Scientist: How does an antibody grip a site where a few hydrophobic side chains lie among charges of both signs and exposed backbone? That is the problem posed by the bacterial regulatory protein ArsR.

The target sequence is: MSPRRSSPKPQAKAKIFAALGDETRLSLLVRLSDGQRQSIAQLTEGSKLTRQAVTKHLRILERVRIVHSTRAGRESLFEFNPKPLDELKRYLDLVSERWDQTLSRLKSFVEINEE

The starting antibody Fv is: VH: QVQLVQSGAEVKKPGSSVKVSCKASGGSILFMILHWVRQAPGQGLEYLGYIIAIEDQTNYNEKFKGRVTITADKSTSTAYMELSSLRSEDTAVYYCARILGNWLKGRQEYWGQGTMVTVSS VL: DVVMTQSPLSLPVTLGQPASISCRSSQSLQQSDDSTNLYWFQQRPGQSPRRLIYKASNRSSGVPDRFSGSGSGTDFTLKISRVEAEDVGVYYCMQGLNFLATFGQGTKLEIK

Computed backbone of the complex, before any changes:
């Protein structure tokens, strides 16, 4: 067993990308990431969306843990959770590093053959 | 470091309109809620409204509803505030700002430098 | 509309002494999880405003610990434990319910 969870999980990361691939969900995330905890009613205010549509989008984000809800009296308040995005950023940095190493080896091969 | 850079000072006649720009440098307005606030000379801060640029979602202070229009150009990362039917009491410094952000320890507040709009005949 | 009322509107203070500014809202700023949508801003002469306090009691990054916020519901206070020359300016409370903000009238802090 590895002493750390170091291996990227491409399928798990793909689900995060899929959740972020919608302008409505990105707008809800902007509202949550730039503000306080919000109820569905608050997130719906001023929106062209129904409360049902907002709820559906929030559950998609919650499934990948980008938001979570807390019961507060009679309502649920939604809060942005940056942790999955931090993990995604680390994954992208790792992939980019592996590409840099591959390109460095190719560059070395080409330079030898120029001689 | 994100900066919000606004257009220069303007002098306008009563009854005309003004359009103030606010451009994000070092970041994108697409992922911000941009607020517009004004301050008449010697007076306090007065809230105008906001835009969430990614969906063109706006909301306005009821006092200015019908005279203020907030828009964004996603391709240039620039927001605009237009105030119509100008009166002398609209003379103020106009600010764009990101003031409620909590992202990643949520403390990133940015204010534009302000745009002086003078309404005189 | 939520009305924010500050007192005093003018606050002359001797250097090194404490200062206190009150803010009252026309309706509760408490959310059902007891969080509070109340903010304090400072505007130094000739400058854009800057946020001092968010969620009633949390200092923004880079704000000295001589600034503190307190209160809940409808009544809030900003305190400066020892006023320094750089604290001259106008202080505003703001509510941010659902992003459509309202400011108090402002409190002008001056050194006597």
């Amino acid at each position: 067993m590895s002493p750390r969870r170091s291996s990227p999980k491409p399928q798990a990361k793909a689900k995060i990308f899929a959740a972020l691939g919608d302008e409505t969900r990105l707008s809800l995330l902007v509202r949550l990431s730039d503000g306080q905890r919000q109820s569905i009613a608050q997130l719906t205010e001023g929106s062209k969306l129904t409360r049902q549509a907002v709820t559906k989008h929030l559950r998609i984000l919650e499934r990948v843990r980008i938001v979570h809800s807390t019961r507060a009296g009679r309502e649920s308040l939604f809060e942005f959770n940056p942790k999955p995005l931090d993990e995604l950023k680390r994954y992208l940095d790792l992939v980019s590093e592996r590409w840099d190493q591959t390109l460095s080896r190719l560059k070395s091969f080409v330079e030898i053959n120029e001689e | 470091q994100v900066q919000l850079v606004q257009s220069g000072a303007e002098v306008k006649k009563p009854g005309s309109s003004v359009k103030v720009s606010c451009k994000a440098s070092g970041g994108s307005i697409l992922f911000m809620i941009l607020h517009w606030v004004r301050q008449a000379p010697g007076q306090g801060l007065e809230y105008l409204g906001y835009i969430i640029a990614i969906e063109d979602q706006t909301n306005y202070n009821e006092k200015f509803k019908g005279r203020v229009t907030i828009t964004a150009d996603k391709s240039t990362s620039t927001a605009y505030m237009e105030l119509s039917s100008l009166r002398s009491e609209d003379t103020a410094v106009y600010y764009c700002a990101r003031i409620l952000g909590n992202w990643l320890k949520g403390r990133q507040e940015y204010w534009g430098q302000g745009t002086m709009v003078t309404v005189s005949s | 509309d939520v009305v924010m009322t500050q007192s005093p509107l003018s606050l002359p203070v001797t250097l090194g002494q404490p200062a206190s500014i009150s803010c009252r809202s026309s309706q509760s700023l408490q959310q059902s999880d007891d969080s509070t949508n109340l903010y304090w801003f400072q505007q130094r002469p000739g400058q854009s405003p800057r946020r001092l306090i968010y969620k009633a009691s949390n200092r923004s990054s880079g704000v000295p610990d001589r600034f503190s916020g307190s209160g809940s519901g409808t009544d809030f206070t900003l305190k400066i434990s020892r006023v320094e020359a750089e604290d001259v300016g106008v202080y505003y409370c703001m509510q941010g319910l659902n992003f459509l903000a309202t400011f108090g009238q402002g409190t002008k802090l001056e050194i006597k």

Colleague: The structures and binding outcomes here all come from computation, not experiment. Numbering runs sequentially along each chain, and each candidate is compared with the parent sequence, the best design so far.

Scientist: What happens with heavy-chain G101P plus light-chain Q31S and D33P?

Colleague: The candidate is predicted to bind worse. In the parent sequence, G101 in CDR-H3 forms a backbone hydrogen bond with target D34. In CDR-L1, Q31 bonds to the backbone of target R37, while D33 forms a salt bridge with that arginine. The candidate has no reliable pose. Proline removes the aspartate's charge and serine shortens the reach, but no mutation can be blamed individually.

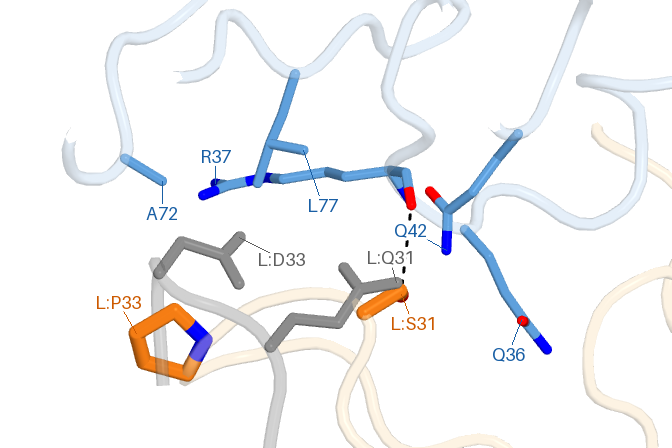
Light-chain Q31S and D33P near target Q36, R37 and L77, with old side chains gray, new ones orange and target residues blue. Here and below, any dashes link polar atoms that lie close in one sampled model; the text counts only contacts that most of the models share.

Scientist: And heavy-chain Q57D, in CDR-H2?

Colleague: Predicted binding is essentially unchanged, so the parent sequence stays. Glutamine only grazes the target, whereas aspartate hydrogen-bonds to target S27 and pairs with target R31. Heavy-chain I33 and E55 lose some packing, however, which may offset the new contacts.

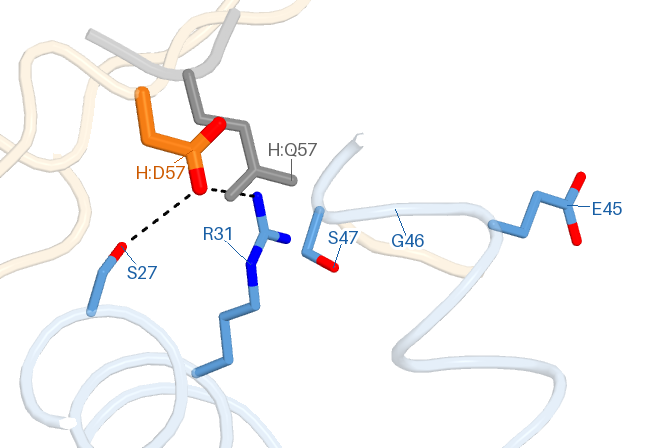
Heavy-chain Q57D with target S27, R31 and E45.

Scientist: What about heavy-chain E55D, in the same loop?

Colleague: That is a predicted gain, and it enters the parent sequence. Glutamate hydrogen-bonds to T24 and S27 on a target helix; aspartate keeps only the S27 bond. The contacts don't explain the gain, though a shorter side chain may lose less freedom on binding.

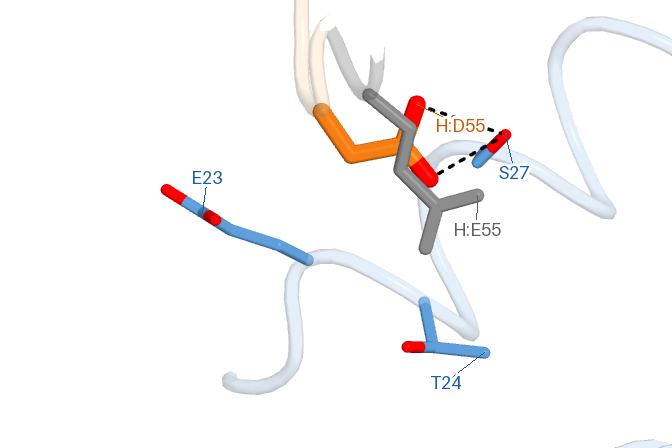
Heavy-chain E55D with target E23, T24 and S27.

Scientist: How does heavy-chain I52D fare?

Colleague: It is computed to be strongly unfavorable. This CDR-H2 isoleucine rests against target V30 and R31, and with aspartate no dependable complex emerges. Despite the nearby arginine, the spot probably needs hydrophobic bulk, and burying a carboxylate is costly.

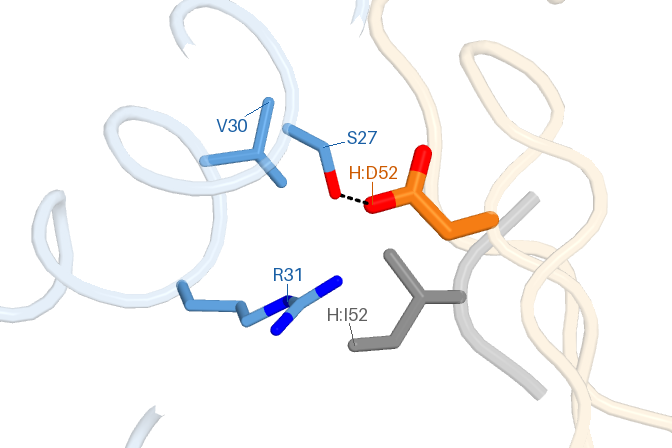
Heavy-chain I52D with target S27, V30 and R31.

Scientist: Suppose heavy-chain Q57E comes with light-chain D33E and F99Y?

Colleague: The result is a large predicted loss. In the current parent sequence, Q57 hydrogen-bonds to target R31, F99 in CDR-L3 lies against that arginine, and D33 pairs with target R37. The substitutions are chemically modest, but without a trustworthy pose the cause stays unresolved.

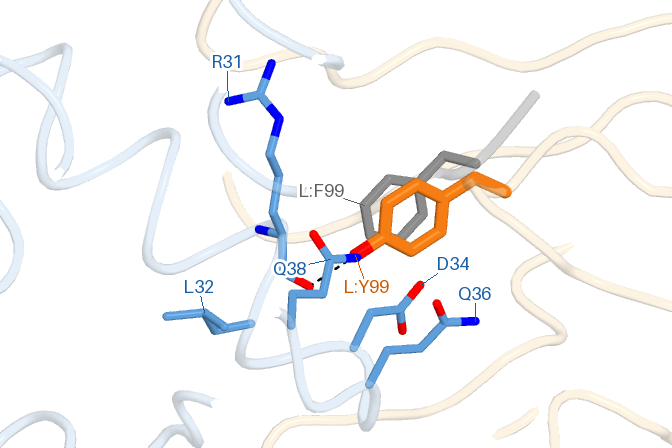
Light-chain F99Y with target R31, D34, Q36 and Q38.

Scientist: And heavy-chain D55M and L100I with light-chain R59L?

Colleague: This candidate is predicted to bind far worse, and its placement is uncertain. Beforehand, D55 bonds to target S27, L100 in CDR-H3 brushes target D34, and R59 in CDR-L2 makes no lasting contact. Losing the polar bond is a plausible cause, but it is not isolated.

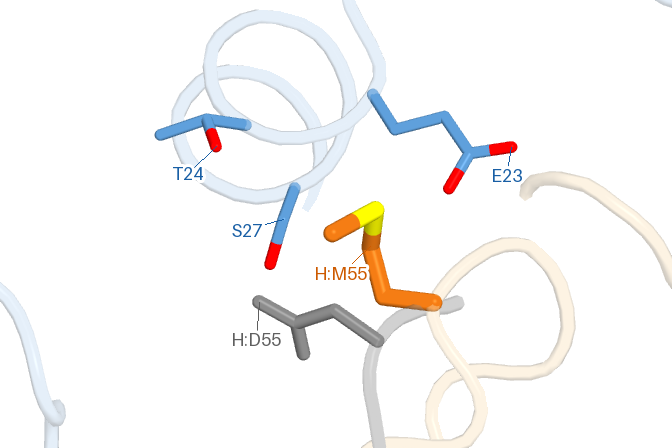
Heavy-chain D55M with target E23, T24 and S27.

Scientist: What does light-chain F99Y do alone?

Colleague: It is computed to be neutral and is not kept. Tyrosine preserves phenylalanine's packing against target R31 and adds hydrogen bonds to that residue's backbone and to target Q38. Those bonds may merely repay the cost of taking a hydroxyl out of water.

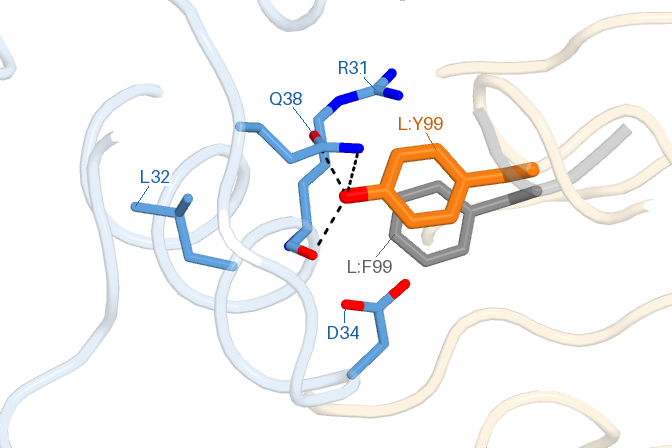
Light-chain F99Y with target R31, L32, D34 and Q38.

Scientist: How about heavy-chain W103K, in CDR-H3?

Colleague: Predicted binding holds about level, so tryptophan stays. It lies against target S33 and F80 and shares a backbone hydrogen bond with that serine, while lysine finds no steady partner. The contacts don't explain why this is tolerated.

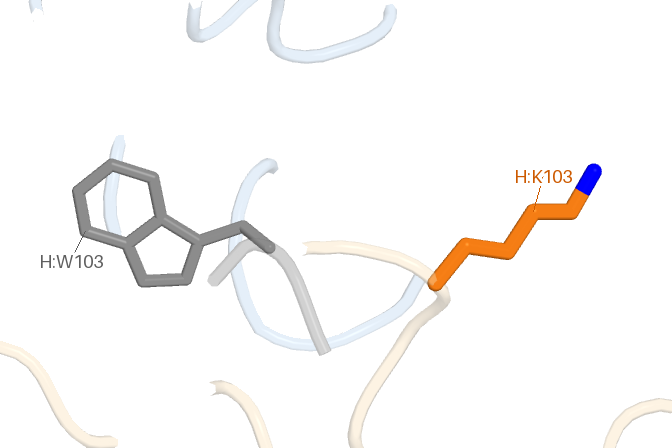
Heavy-chain W103K, with the old binder laid onto the new pose.

Scientist: And its neighbor, heavy-chain N102Q?

Colleague: There is no clear predicted change, and the parent sequence stands. Both amides only skim target D34 and G35, so the extra length apparently offers little.

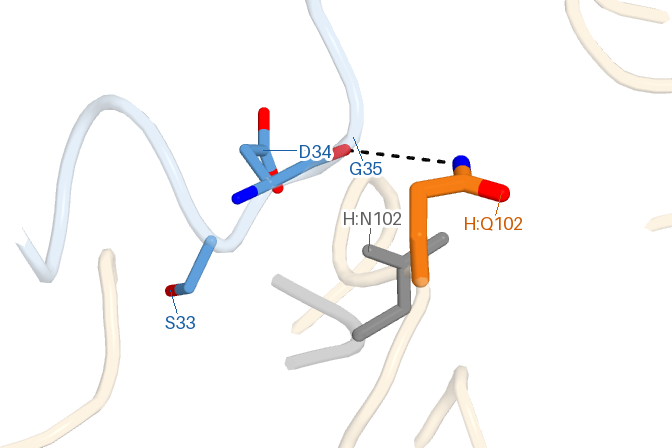
Heavy-chain N102Q with target S33, D34 and G35.

Scientist: What if heavy-chain G101P and W103K join light-chain A101P?

Colleague: The set is computed to be neutral and is not adopted. Heavy-chain P101 settles against target D34 and Q36, where glycine made little contact, while K103 gives up the tryptophan's interactions. Light-chain position 101 has no persistent contact either way. Gains and losses may cancel, or each may be small.

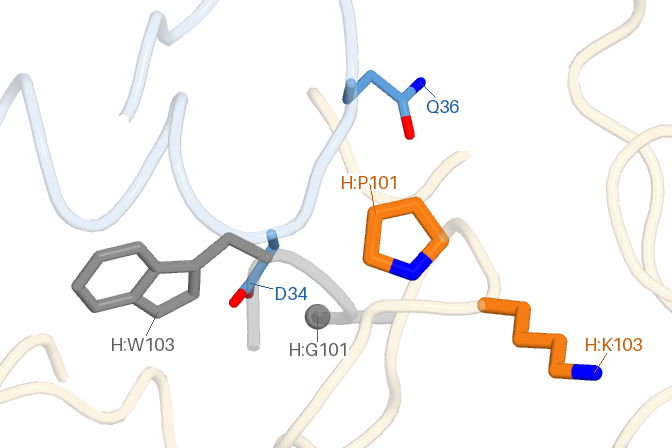
Heavy-chain W103K and G101P with target D34 and Q36, the old binder laid onto the new pose.

Scientist: What comes of heavy-chain L100D, N102E and W103K together?

Colleague: They bring a predicted loss. D100 puts a negative charge beside target D34, which leucine only brushed, and neither E102 nor K103 holds a contact. Since W103K alone is neutral, charge repulsion is a reasonable suspect, though unproven.

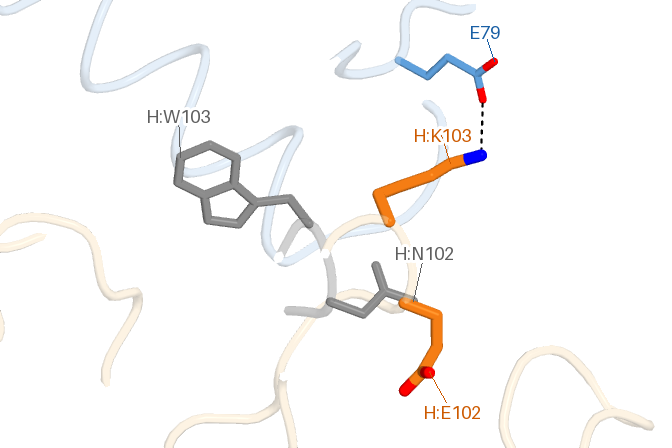
Heavy-chain W103K and N102E with target E79, the old binder laid onto the new pose.

Scientist: And heavy-chain F31D and D55S with light-chain N37G?

Colleague: That combination is computed to be highly unfavorable, with no credible pose. In the parent sequence, F31 in CDR-H1 covers target V30, D55 bonds to target S27, and N37 in CDR-L1 bonds to target Q36. Hydrophobic packing and polar contacts are altered together, so their effects can't be separated.

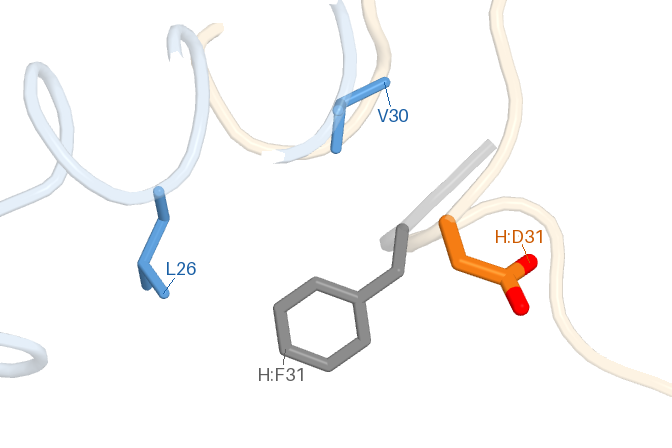
Heavy-chain F31D with target L26 and V30.

Scientist: What about heavy-chain I33E, in CDR-H1?

Colleague: It is predicted to bind far worse. Isoleucine sits against target V30, and the glutamate version cannot be placed reliably. As with heavy-chain I52D, a charge seems a poor replacement for hydrocarbon beside this valine.

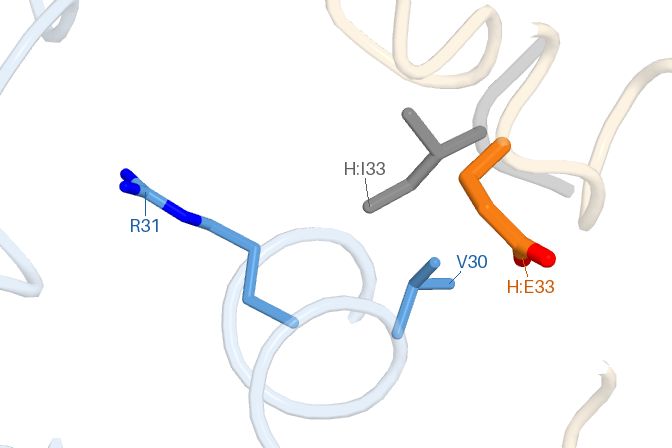
Heavy-chain I33E with target V30 and R31.

Scientist: How does heavy-chain L104R, in CDR-H3, compare?

Colleague: It is computed to be favorable and joins the parent sequence. Leucine has no stable contact, but arginine reaches target S33 and F80 and hydrogen-bonds to the serine's backbone. Its long stem and polar tip probably suit a surface offering both packing and an available carbonyl.

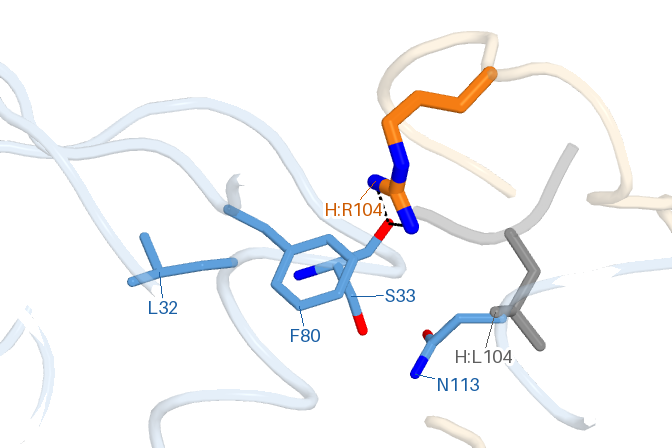
Heavy-chain L104R with target L32, S33 and F80, the old binder laid onto the new pose.

Scientist: And heavy-chain R107P with light-chain N37L and N98R?

Colleague: This candidate is predicted to bind better, and all three mutations carry forward. P107 in CDR-H3 gives up a salt bridge to target D34. L37 still leans on target Q36 but loses asparagine's hydrogen bond. In CDR-L3, light-chain R98 grazes target E45 instead of Q36 and Q38.

Those direct contacts don't explain the gain. Elsewhere, heavy-chain I33 gains packing against target R31, and heavy-chain Y50 and Q57 gain bonds to target E45 and S27, respectively, although heavy-chain R98 also loses its bridge to target D34. The interface may settle into a better overall fit.

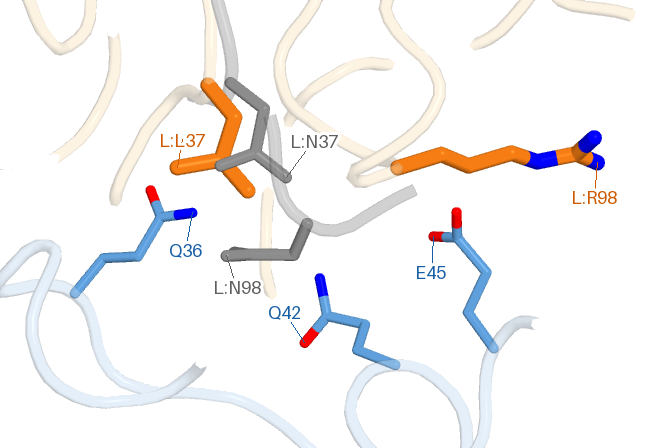
Light-chain N98R and N37L with target Q36, Q42 and E45, the old binder laid onto the new pose.

Scientist: What about heavy-chain W103K with light-chain D33E and F99Y?

Colleague: The predicted loss is large. K103 retains little of tryptophan's hold on target S33, F80 and P82. E33 loses aspartate's salt bridge to target R37 and its packing against target L77. Y99 bonds to target Q38 but lets go of target E45. W103K and F99Y were each neutral in an earlier parent sequence, and both candidates containing D33E fare far worse. That suggests the acid's length matters, although D33E never appears alone.

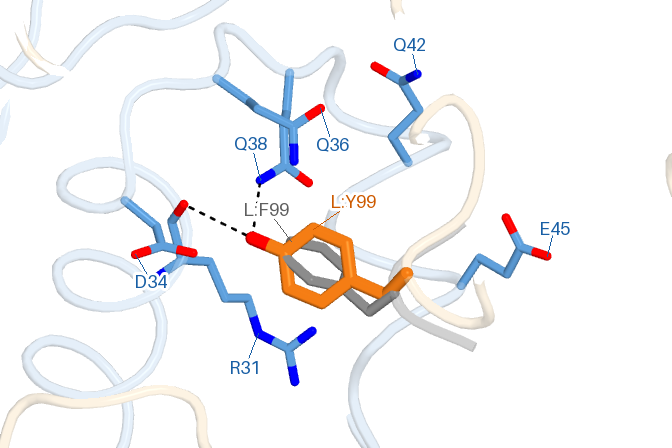
Light-chain F99Y with target R31, Q38 and E45.

Scientist: Which design is best overall?

Colleague: The one carrying heavy-chain E55D, L104R and R107P with light-chain N37L and N98R. It has a confidently modelled interface and is predicted to bind far better than the start.

Its sequence is: VH: QVQLVQSGAEVKKPGSSVKVSCKASGGSILFMILHWVRQAPGQGLEYLGYIIAIDDQTNYNEKFKGRVTITADKSTSTAYMELSSLRSEDTAVYYCARILGNWRKGPQEYWGQGTMVTVSS VL: DVVMTQSPLSLPVTLGQPASISCRSSQSLQQSDDSTLLYWFQQRPGQSPRRLIYKASNRSSGVPDRFSGSGSGTDFTLKISRVEAEDVGVYYCMQGLRFLATFGQGTKLEIK

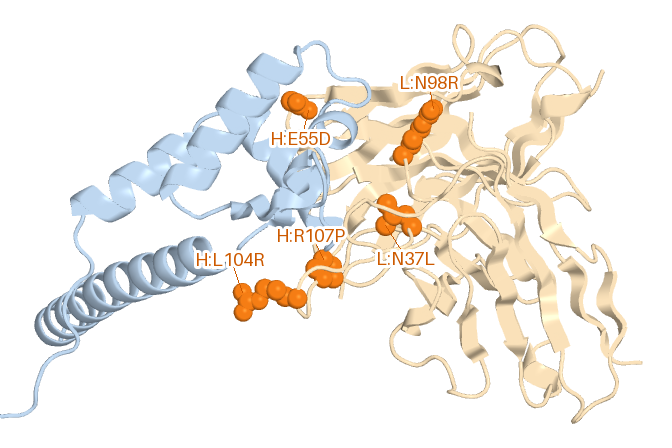
The whole final complex, with the target pale blue, the binder pale orange and side chains that differ from the start as orange spheres.

Scientist: So what does this target want from a binder?

Colleague: The predictions favor hydrophobic side chains at heavy-chain 31, 33, 52 and 54, covering the target helix around L26, V30 and R31. At the rim, they favor a short aspartate at heavy-chain 55 for target S27, and arginine at heavy-chain 104, which in the final model pairs with target D86. Polar contacts complete the grip: light-chain D33 meets target R37, and heavy-chain Y50 and N59 bond to target E45. Aromatics at heavy-chain 103 and light-chain 99 add packing, though each tolerates the single substitution tried.

They argue most clearly against acids at heavy-chain 33 and 52, and more tentatively against an acid beside target D34 or replacing light-chain D33. Extra hydrogen bonds or salt bridges alone do not guarantee a predicted gain.